Engineering an antibody Fv against a DUF2442 domain-containing protein

The site on this Bacillota protein poses a problem of mixed chemistry. Its strands carry basic, acidic and nonpolar side chains close together, so an antibody must pair charges of both signs while covering greasy surface. Nothing here is measured; every structure and outcome is a prediction.

Target: MEYEKIYVETLVRFPAEGGMRPVAVIWENGSRFEIDRIKFIDRAPARVSAVLPMRYTCVMGGREKYLYFEEEGLRWFVERERL

Starting Fv: VH: QVQLPESGPRLVKPSETLSLTCSVSGESISSINIFWTWIRQHPGKGLEWIGNILYSGRTYYSPSLKTRLTISIDTSKNQFYLRLNSATAADTAVYYCARDREITLNGYPISVSMAVWGQGTTVTVSS VL: DIVMTQSPLSLPVTPGEPASISCRSSQSLTRDGAPISVDWYLQKPGQSPQLLIYLDSYRFSGVPDRFSGSGSGTYFTLKISRVEAEDVGVYYCMQDLQTPYTFGQGTKVEIK

Co-folded model of the target and the binder:
Amino acid sequence: MEYEKIYVETLVRFPAEGGMRPVAVIWENGSRFEIDRIKFIDRAPARVSAVLPMRYTCVMGGREKYLYFEEEGLRWFVERERL
Amino acid sequence: QVQLPESGPRLVKPSETLSLTCSVSGESISSINIFWTWIRQHPGKGLEWIGNILYSGRTYYSPSLKTRLTISIDTSKNQFYLRLNSATAADTAVYYCARDREITLNGYPISVSMAVWGQGTTVTVSS
Amino acid sequence: DIVMTQSPLSLPVTPGEPASISCRSSQSLTRDGAPISVDWYLQKPGQSPQLLIYLDSYRFSGVPDRFSGSGSGTYFTLKISRVEAEDVGVYYCMQDLQTPYTFGQGTKVEIK
């Protein structure tokens, strides 16, 4: 199974008590996908990254999806199965 | 302390609309971290998830009820609502509202499921 | 839809002894080492359900440490290391991996 890394524009809240909370992903076509819930955050490998990013287990559209954060460069990415 | 009293008519006639209110006290219904949830429990049976709503108005519904179901929110009244059209005897149940939220644990958001429930209200659908 | 099937449906217990309740899902809930979206609830007689365990193994605040959850794949277990009289009621597992969220049919725990 082949996967590709897709960096995505991500809207993030920075609560006064600290940390960061991603709230939406903006896809390259301009579509906005809401992150209704953060289920869990851990440091976990992505299929497409040699560096161990922070993995956000998100609820989007009623299903769990992974959103990854790279501290270097402050970038967010998703994995997409290559067809 | 968060409380979620349910209210509404206890007797509904067949074919009429079942309508319930959950009144949220002790916090704002507008939090982005919360699914405001309806659950029911049929006589002698287990729990059934009906659906939920976020403060933004986005909803997720059980497919078996979706064609008859509307969940709505009124942030100015701090309430959310259940409407189930075309009621039948199969809709007789105890109805609960519940709060399903994120918390911050050691600086990280983590999802806590339905930790706060209303007391439940019995609705009977009968002629 | 993901079906959750509990066993046993009725569990008579003696106080002070361990108890175990299982829940089986119709498809795997394990995903890439992420925490598993299975919850456990207790409904005591005449009360609303109360949360015991979320994300398979996390105890909710105020829940005694005699309650523990575990599992993987399609098989999940709630254990009570030493049952107390206040633990009677109906226990439900639930998956919240994807909508519709679904409960097991319940396990009635009662003192024999």

Binder residues are marked HC (heavy chain) or LC (light chain), and unmarked residues are the target's. Numbering runs sequentially along each chain rather than following an antibody scheme.

Trial 1. Our model suggests that LC Arg31Ile with LC Ser37Asp greatly hinders recognition of the target. In CDR-L1, arginine forms a salt bridge and a backbone hydrogen bond with target Glu64; isoleucine keeps only the contacts with Tyr66. Serine hydrogen-bonds to both Lys39 and Glu64, whereas aspartate pairs with the lysine but crowds negative charge against the glutamate. Both swaps plausibly cost support at Glu64.

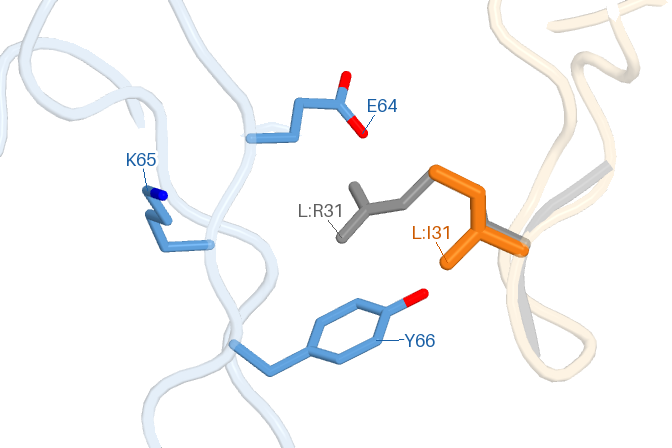
LC Arg31Ile beside target Glu64, Lys65 and Tyr66, with the old side chain gray, the new one orange and target residues blue. Each close-up shows one of several predicted models, with close polar atoms joined by dashes; a bond that most other predictions lack is treated as absent in the text.

Trial 2. With HC Tyr60Leu and LC Asp96Glu installed, the binder is expected to prove far inferior. The CDR-H2 tyrosine hydrogen-bonds to target Asp36 and lies against Gly61 and Gly62, while the CDR-L3 aspartate pairs with Lys39. Leucine lacks the hydroxyl, and glutamate carries its charge farther out. No reliable pose emerges, and either change could be responsible.

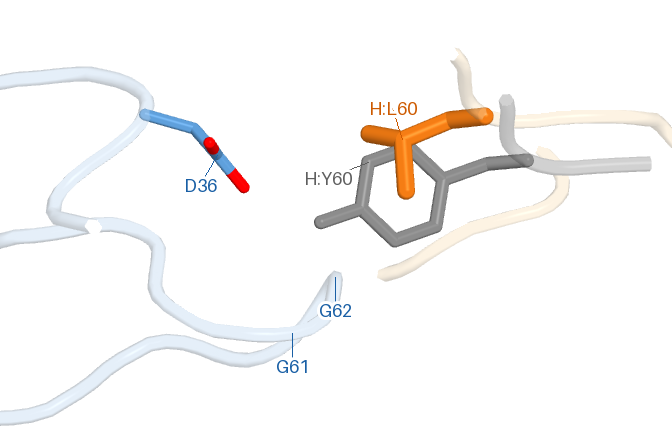
HC Tyr60Leu with target Asp36, Gly61 and Gly62.

Trial 3. Against the best design so far, HC Leu54Ile is predicted to leave a much poorer binder. This CDR-H2 leucine rests against target Asp36, which isoleucine only grazes. The two are isomers, so shape, rather than greasiness, appears to matter.

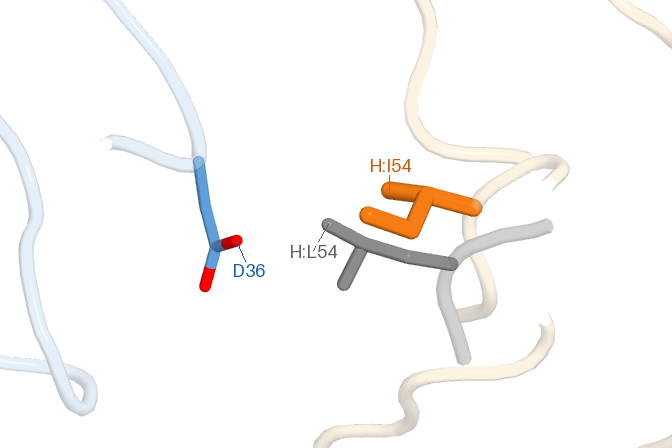
HC Leu54Ile with target Asp36.

Trial 4. In terms of binding, HC Glu102Val presumably makes the design far inferior to the best so far. The CDR-H3 glutamate bridges target Arg21 and Arg37 and hydrogen-bonds to the Ile38 backbone. Valine's side chain can do neither, which probably explains why the complex cannot be placed with confidence.

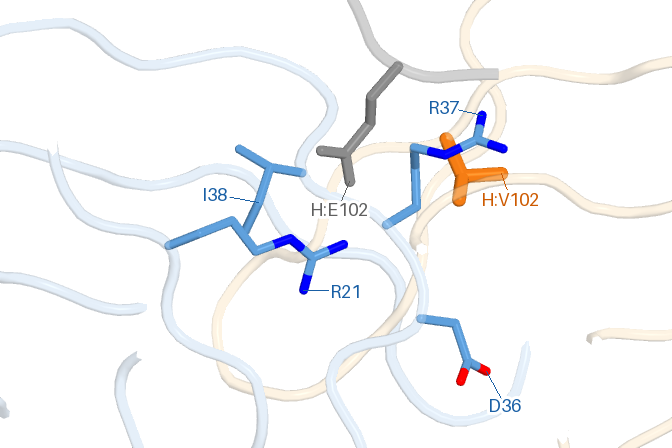
HC Glu102Val, overlaid on the earlier pose, with target Arg21, Asp36, Arg37 and Ile38.

Trial 5. Consider HC Phe35Arg with HC Tyr108Phe. Predicted affinity falls sharply, and the pose becomes uncertain. The CDR-H1 phenylalanine originally covers target Asp36 and Arg37, and the CDR-H3 tyrosine meets Ile41 and Met54. A new positive charge near Arg37 could be repulsive, though the lost tyrosine hydroxyl may also matter.

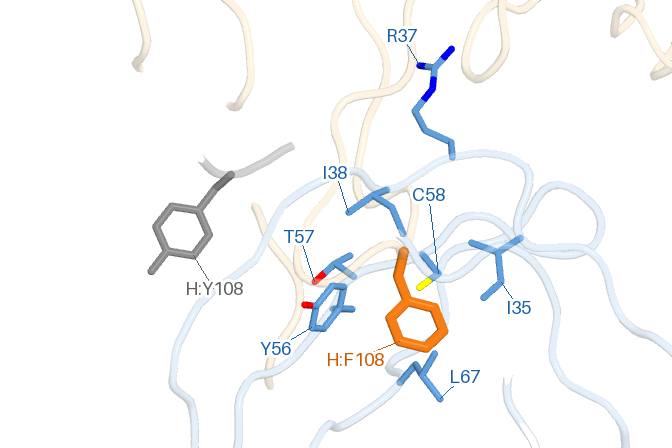
HC Tyr108Phe, overlaid on the earlier pose, with target residues including Ile35, Arg37, Ile38 and Tyr56.

Trial 6. The modeling suggests that HC Tyr108Trp with LC Leu97Asn greatly loosens binding. Tryptophan enlarges the ring that sits on target Ile41 and Met54, and asparagine makes polar a CDR-L3 position that leans on Glu64. Without a dependable pose, their effects cannot be separated.

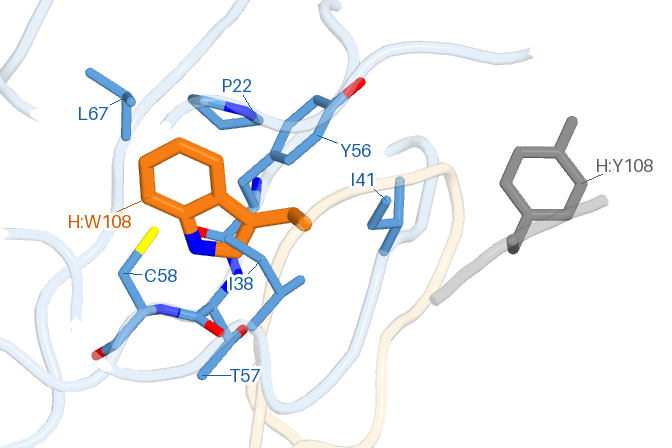
HC Tyr108Trp, overlaid on the earlier pose, with target residues including Pro22, Ile38, Ile41 and Tyr56.

Trial 7. Our model suggests that HC Glu102Gln with LC Tyr58Phe severely impairs recognition. Glutamine keeps glutamate's size but cannot form its salt bridges to target Arg21 and Arg37. Phenylalanine removes a hydroxyl from the CDR-L2 ring beside Phe40. No convincing pose results. Lost charge would fit trial 4 as well, although the second swap may contribute.

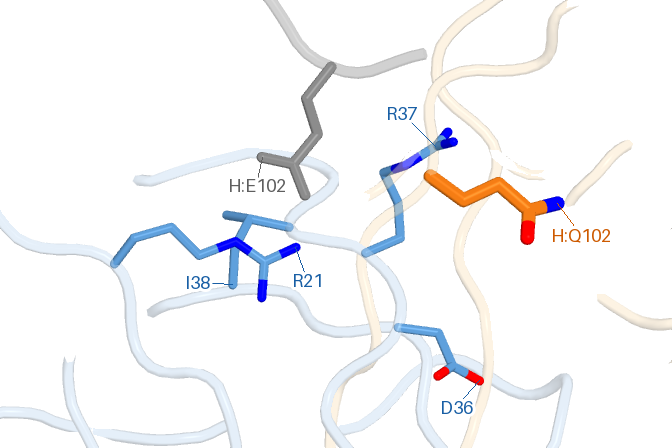
HC Glu102Gln, overlaid on the earlier pose, with target Arg21, Asp36, Arg37 and Ile38.

Trial 8. With HC Ile34Tyr and LC Thr99Lys installed, the binder is expected to be much weaker. The CDR-H1 isoleucine only brushes target Arg37, and the CDR-L3 threonine bonds to Gly62 backbone to backbone. Larger side chains might disturb either loop, but the pose is too uncertain to show a cause.

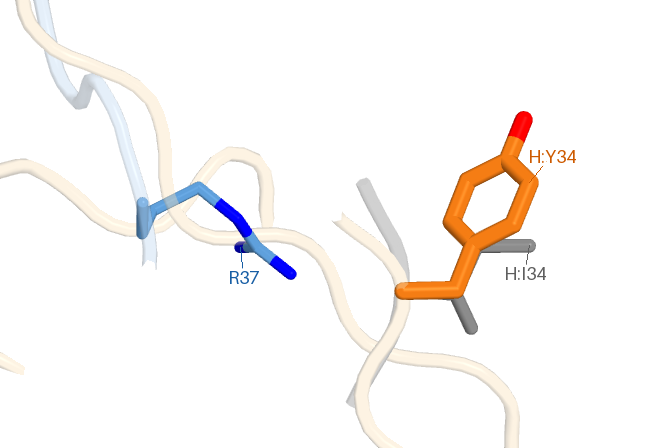
HC Ile34Tyr, overlaid on the earlier pose, with target Arg37.

Trial 9. Against the best design so far, HC Asp100Leu is predicted to give a far poorer binder. This CDR-H3 aspartate holds target Arg37 through a salt bridge and a backbone hydrogen bond. Leucine is similar in size but uncharged, and it yields no trustworthy pose. Arg37 seems to need this acidic partner.

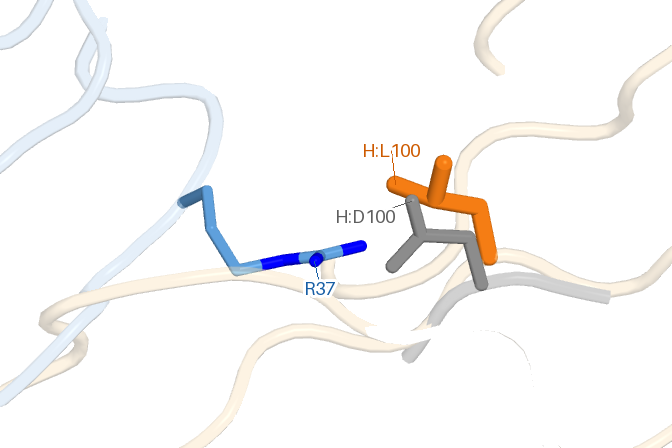
HC Asp100Leu, overlaid on the earlier pose, with target Arg37.

Trial 10. For binding, HC Trp36Ser with LC Leu97Ala presumably makes the design superior to the best so far. Neither residue at HC 36, in CDR-H1, steadily touches the target, and alanine gives up leucine's packing on Glu64, only skimming that region. HC Ser111 gains a hydrogen bond to the Ile38 backbone, while HC Asp100 and LC Arg31 each lose one. These contacts do not readily explain the gain. Both swaps carry forward.

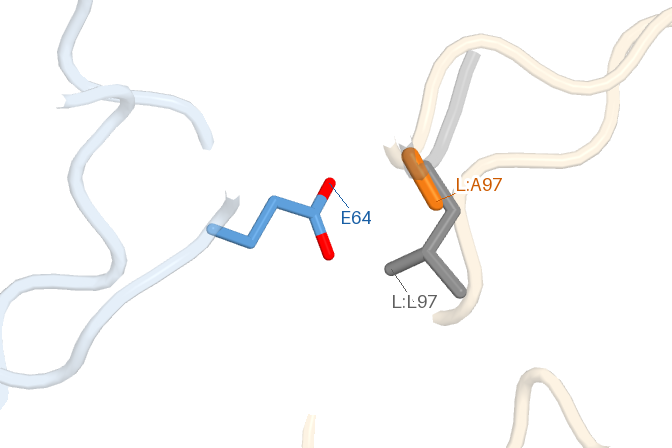
LC Leu97Ala with target Glu64.

Trial 11. Consider HC Ser111Thr. Relative to the best design so far, predicted affinity rises. The CDR-H3 serine pairs its backbone with target Lys39; threonine pairs with Ile38 instead and hydrogen-bonds to Arg37. HC Leu105 now reaches Phe40 and HC Ile110 reaches Lys39, although HC Glu102 and HC Pro109 lose contact with Ile38. The added methyl group may reseat the loop along the strand while preserving a hydroxyl. The swap is kept.

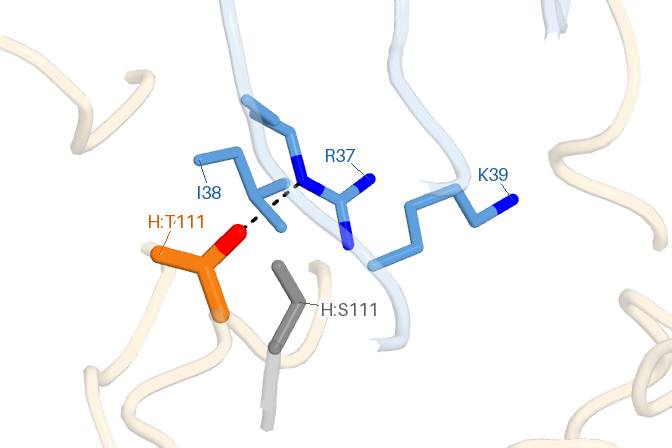
HC Ser111Thr with target Arg37, Ile38 and Lys39.

Trial 12. The modeled complex suggests that LC Leu55Asn with LC Thr99Ser loosens binding. In CDR-L2, asparagine replaces faint contacts with target Lys39 and Phe40 by a hydrogen bond to the Lys39 backbone. Serine keeps threonine's backbone bond to Gly62 but loses its packing. Further hydrogen bonds appear elsewhere, yet perhaps they cannot repay the lost nonpolar contact and the cost of shedding water.

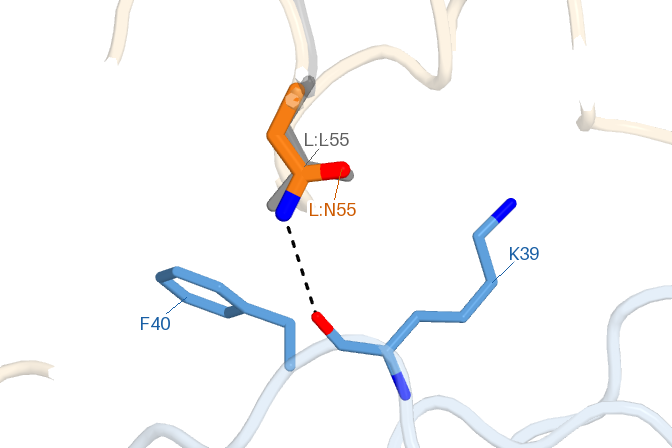
LC Leu55Asn with target Lys39 and Phe40.

Trial 13. Our model suggests that HC Leu54Ser with LC Arg31Val hinders recognition. Serine still touches target Asp36, and HC Tyr55 gains contact there as HC Tyr60 loses some. Valine, like isoleucine in trial 1, retains Tyr66 but lets go of Glu64. A long, basic side chain may suit LC 31, although neither trial isolates that position.

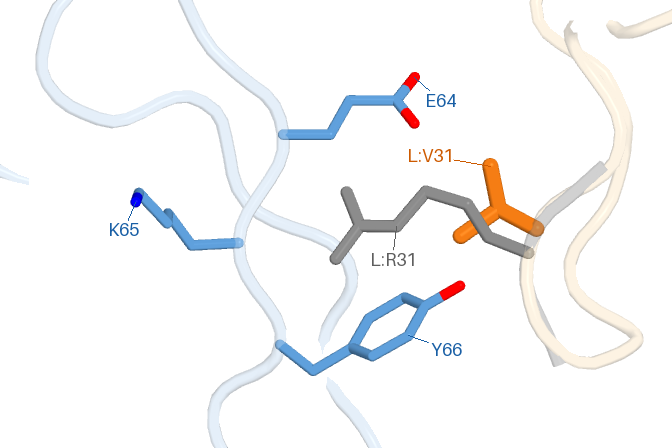
LC Arg31Val with target Glu64, Lys65 and Tyr66.

Trial 14. With HC Ile110Ala and LC Ser37Tyr installed, the binder is expected to prove far inferior. Alanine removes most of a CDR-H3 side chain that lies against target Lys39 and Phe40. Tyrosine puts a bulky ring where serine links Lys39 and Glu64. A gap or crowding could result, but no credible pose is available to decide.

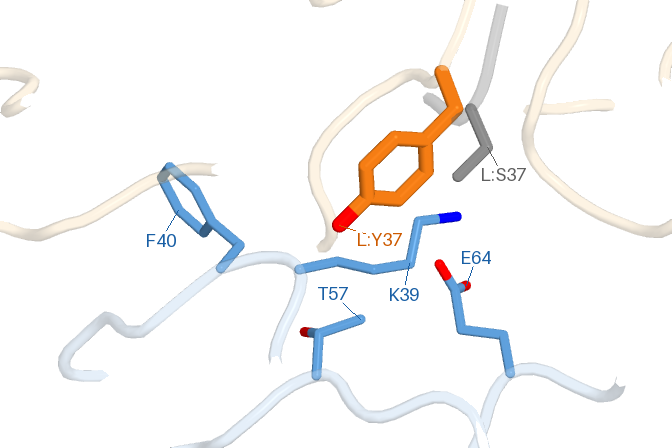
LC Ser37Tyr with target Lys39, Phe40, Thr57 and Glu64.

Trial 15. Against the best design so far, HC Leu54Phe with HC Arg58Tyr is predicted to leave a much poorer binder. Phenylalanine loses steady contact with target Asp36. The neighboring tyrosine gives up arginine's salt bridge to Asp36 and its packing on Glu34, and HC Asp100 also loses its bridge to Arg37. Unpairing these adjacent target charges is a likely cost.

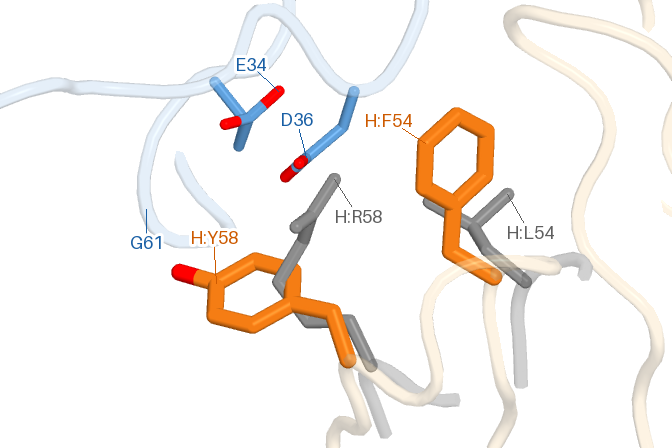
HC Arg58Tyr and HC Leu54Phe with target Glu34, Asp36 and Gly61.

Trial 16. In terms of binding, HC Thr111Trp presumably leaves the design far below the best so far. Tryptophan keeps the backbone pairing with target Ile38 and lies against Arg21, Arg37 and Ile38. However, the hydrogen bonds to Arg37 vanish, as does the packing of HC Phe35 on that arginine. Added bulk seems a poor substitute for a compact hydroxyl.

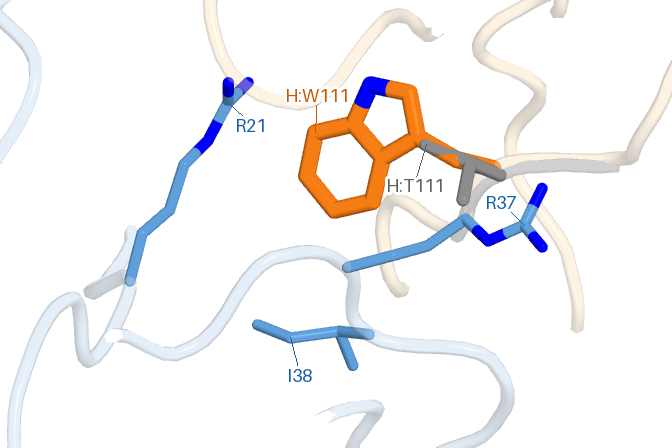
HC Thr111Trp with target Arg21, Arg37 and Ile38.

Trial 17. Consider HC Leu54Val with LC Tyr58Leu. Predicted affinity is lowered. Valine scarcely reaches target Asp36, and HC Tyr60 loses its packing there too. The new LC leucine drops an already faint contact with Phe40. Every replacement of HC Leu54 has accompanied a decline, suggesting a preference for its shape, though only trial 3 tests it alone.

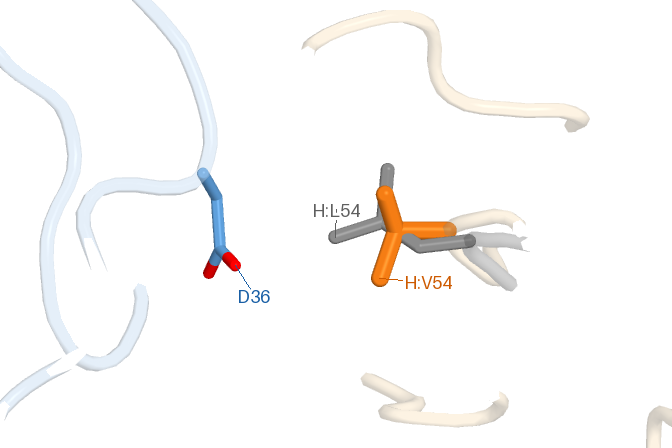
HC Leu54Val with target Asp36.

Trial 18. The modeled complex suggests that HC Asn33Gln with LC Arg31Lys tightens binding. In CDR-H1, asparagine hydrogen-bonds to the backbone of target Asp36. Glutamine, one methylene longer, bonds instead to the backbones of Pro22 and Ile35 and nestles against Arg21, Asp36 and Ile38. Lysine packs less on Glu64 than arginine does but keeps the bond to its backbone and the Tyr66 contacts. Glutamine's reach is an attractive explanation, though its share is not isolated. Both swaps are kept.

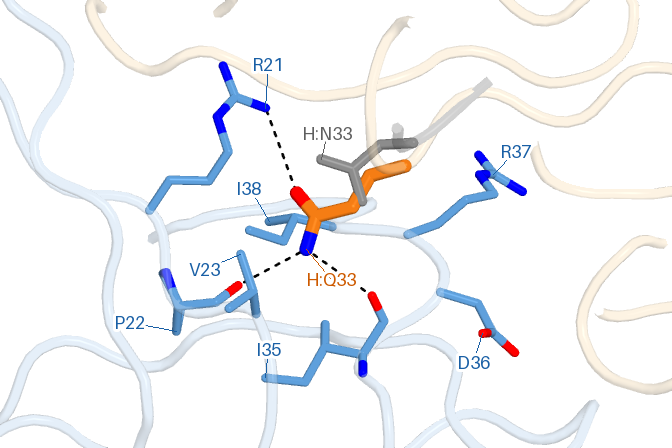
HC Asn33Gln with target Arg21, Pro22, Val23, Ile35, Asp36, Arg37 and Ile38.

The best design overall carries HC Asn33Gln, HC Trp36Ser, HC Ser111Thr, LC Arg31Lys and LC Leu97Ala. It is predicted to bind far better than the starting Fv, with a confidently modeled interface.

Final Fv: VH: QVQLPESGPRLVKPSETLSLTCSVSGESISSIQIFSTWIRQHPGKGLEWIGNILYSGRTYYSPSLKTRLTISIDTSKNQFYLRLNSATAADTAVYYCARDREITLNGYPITVSMAVWGQGTTVTVSS VL: DIVMTQSPLSLPVTPGEPASISCRSSQSLTKDGAPISVDWYLQKPGQSPQLLIYLDSYRFSGVPDRFSGSGSGTYFTLKISRVEAEDVGVYYCMQDAQTPYTFGQGTKVEIK

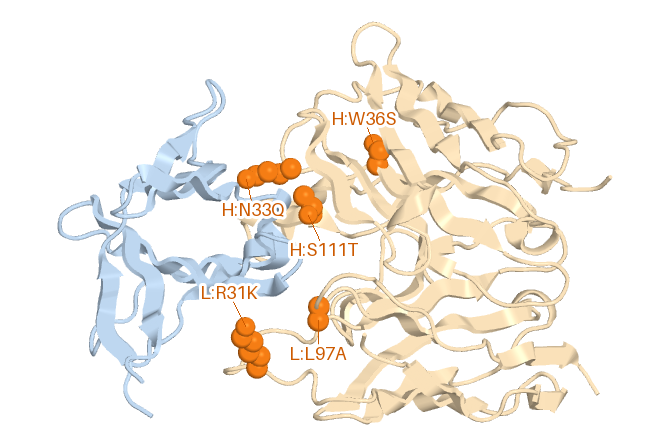
The final complex, with the target pale blue, the binder pale orange and side chains that differ from the start as orange spheres.

The predictions favor a binder that matches the alternating chemistry of target Asp36 through Ile41. The clearest preferences, from single swaps, are for acids at HC 100 and HC 102, facing Arg37 and Arg21, threonine at HC 111, and leucine at HC 54 beside Asp36.

Paired swaps give more tentative support to arginine at HC 58 and tyrosine at HC 60 for Asp36, and to glutamine at HC 33 for exposed target backbone. They also favor aspartate at LC 96 for Lys39, serine at LC 37 between Lys39 and Glu64, and a long basic residue at LC 31. In the final model, HC Leu105, HC Ile110 and HC Tyr108 cover the nonpolar surface of Phe40, Ile41 and Met54.

The models disfavor neutralizing the CDR-H3 acids, placing an acid at LC 37 beside Glu64, and forcing large rings into HC 111 or LC 37. They tend to reward small adjustments of reach and shape that preserve the central charge pairs, though even an exchange of isomers can be costly.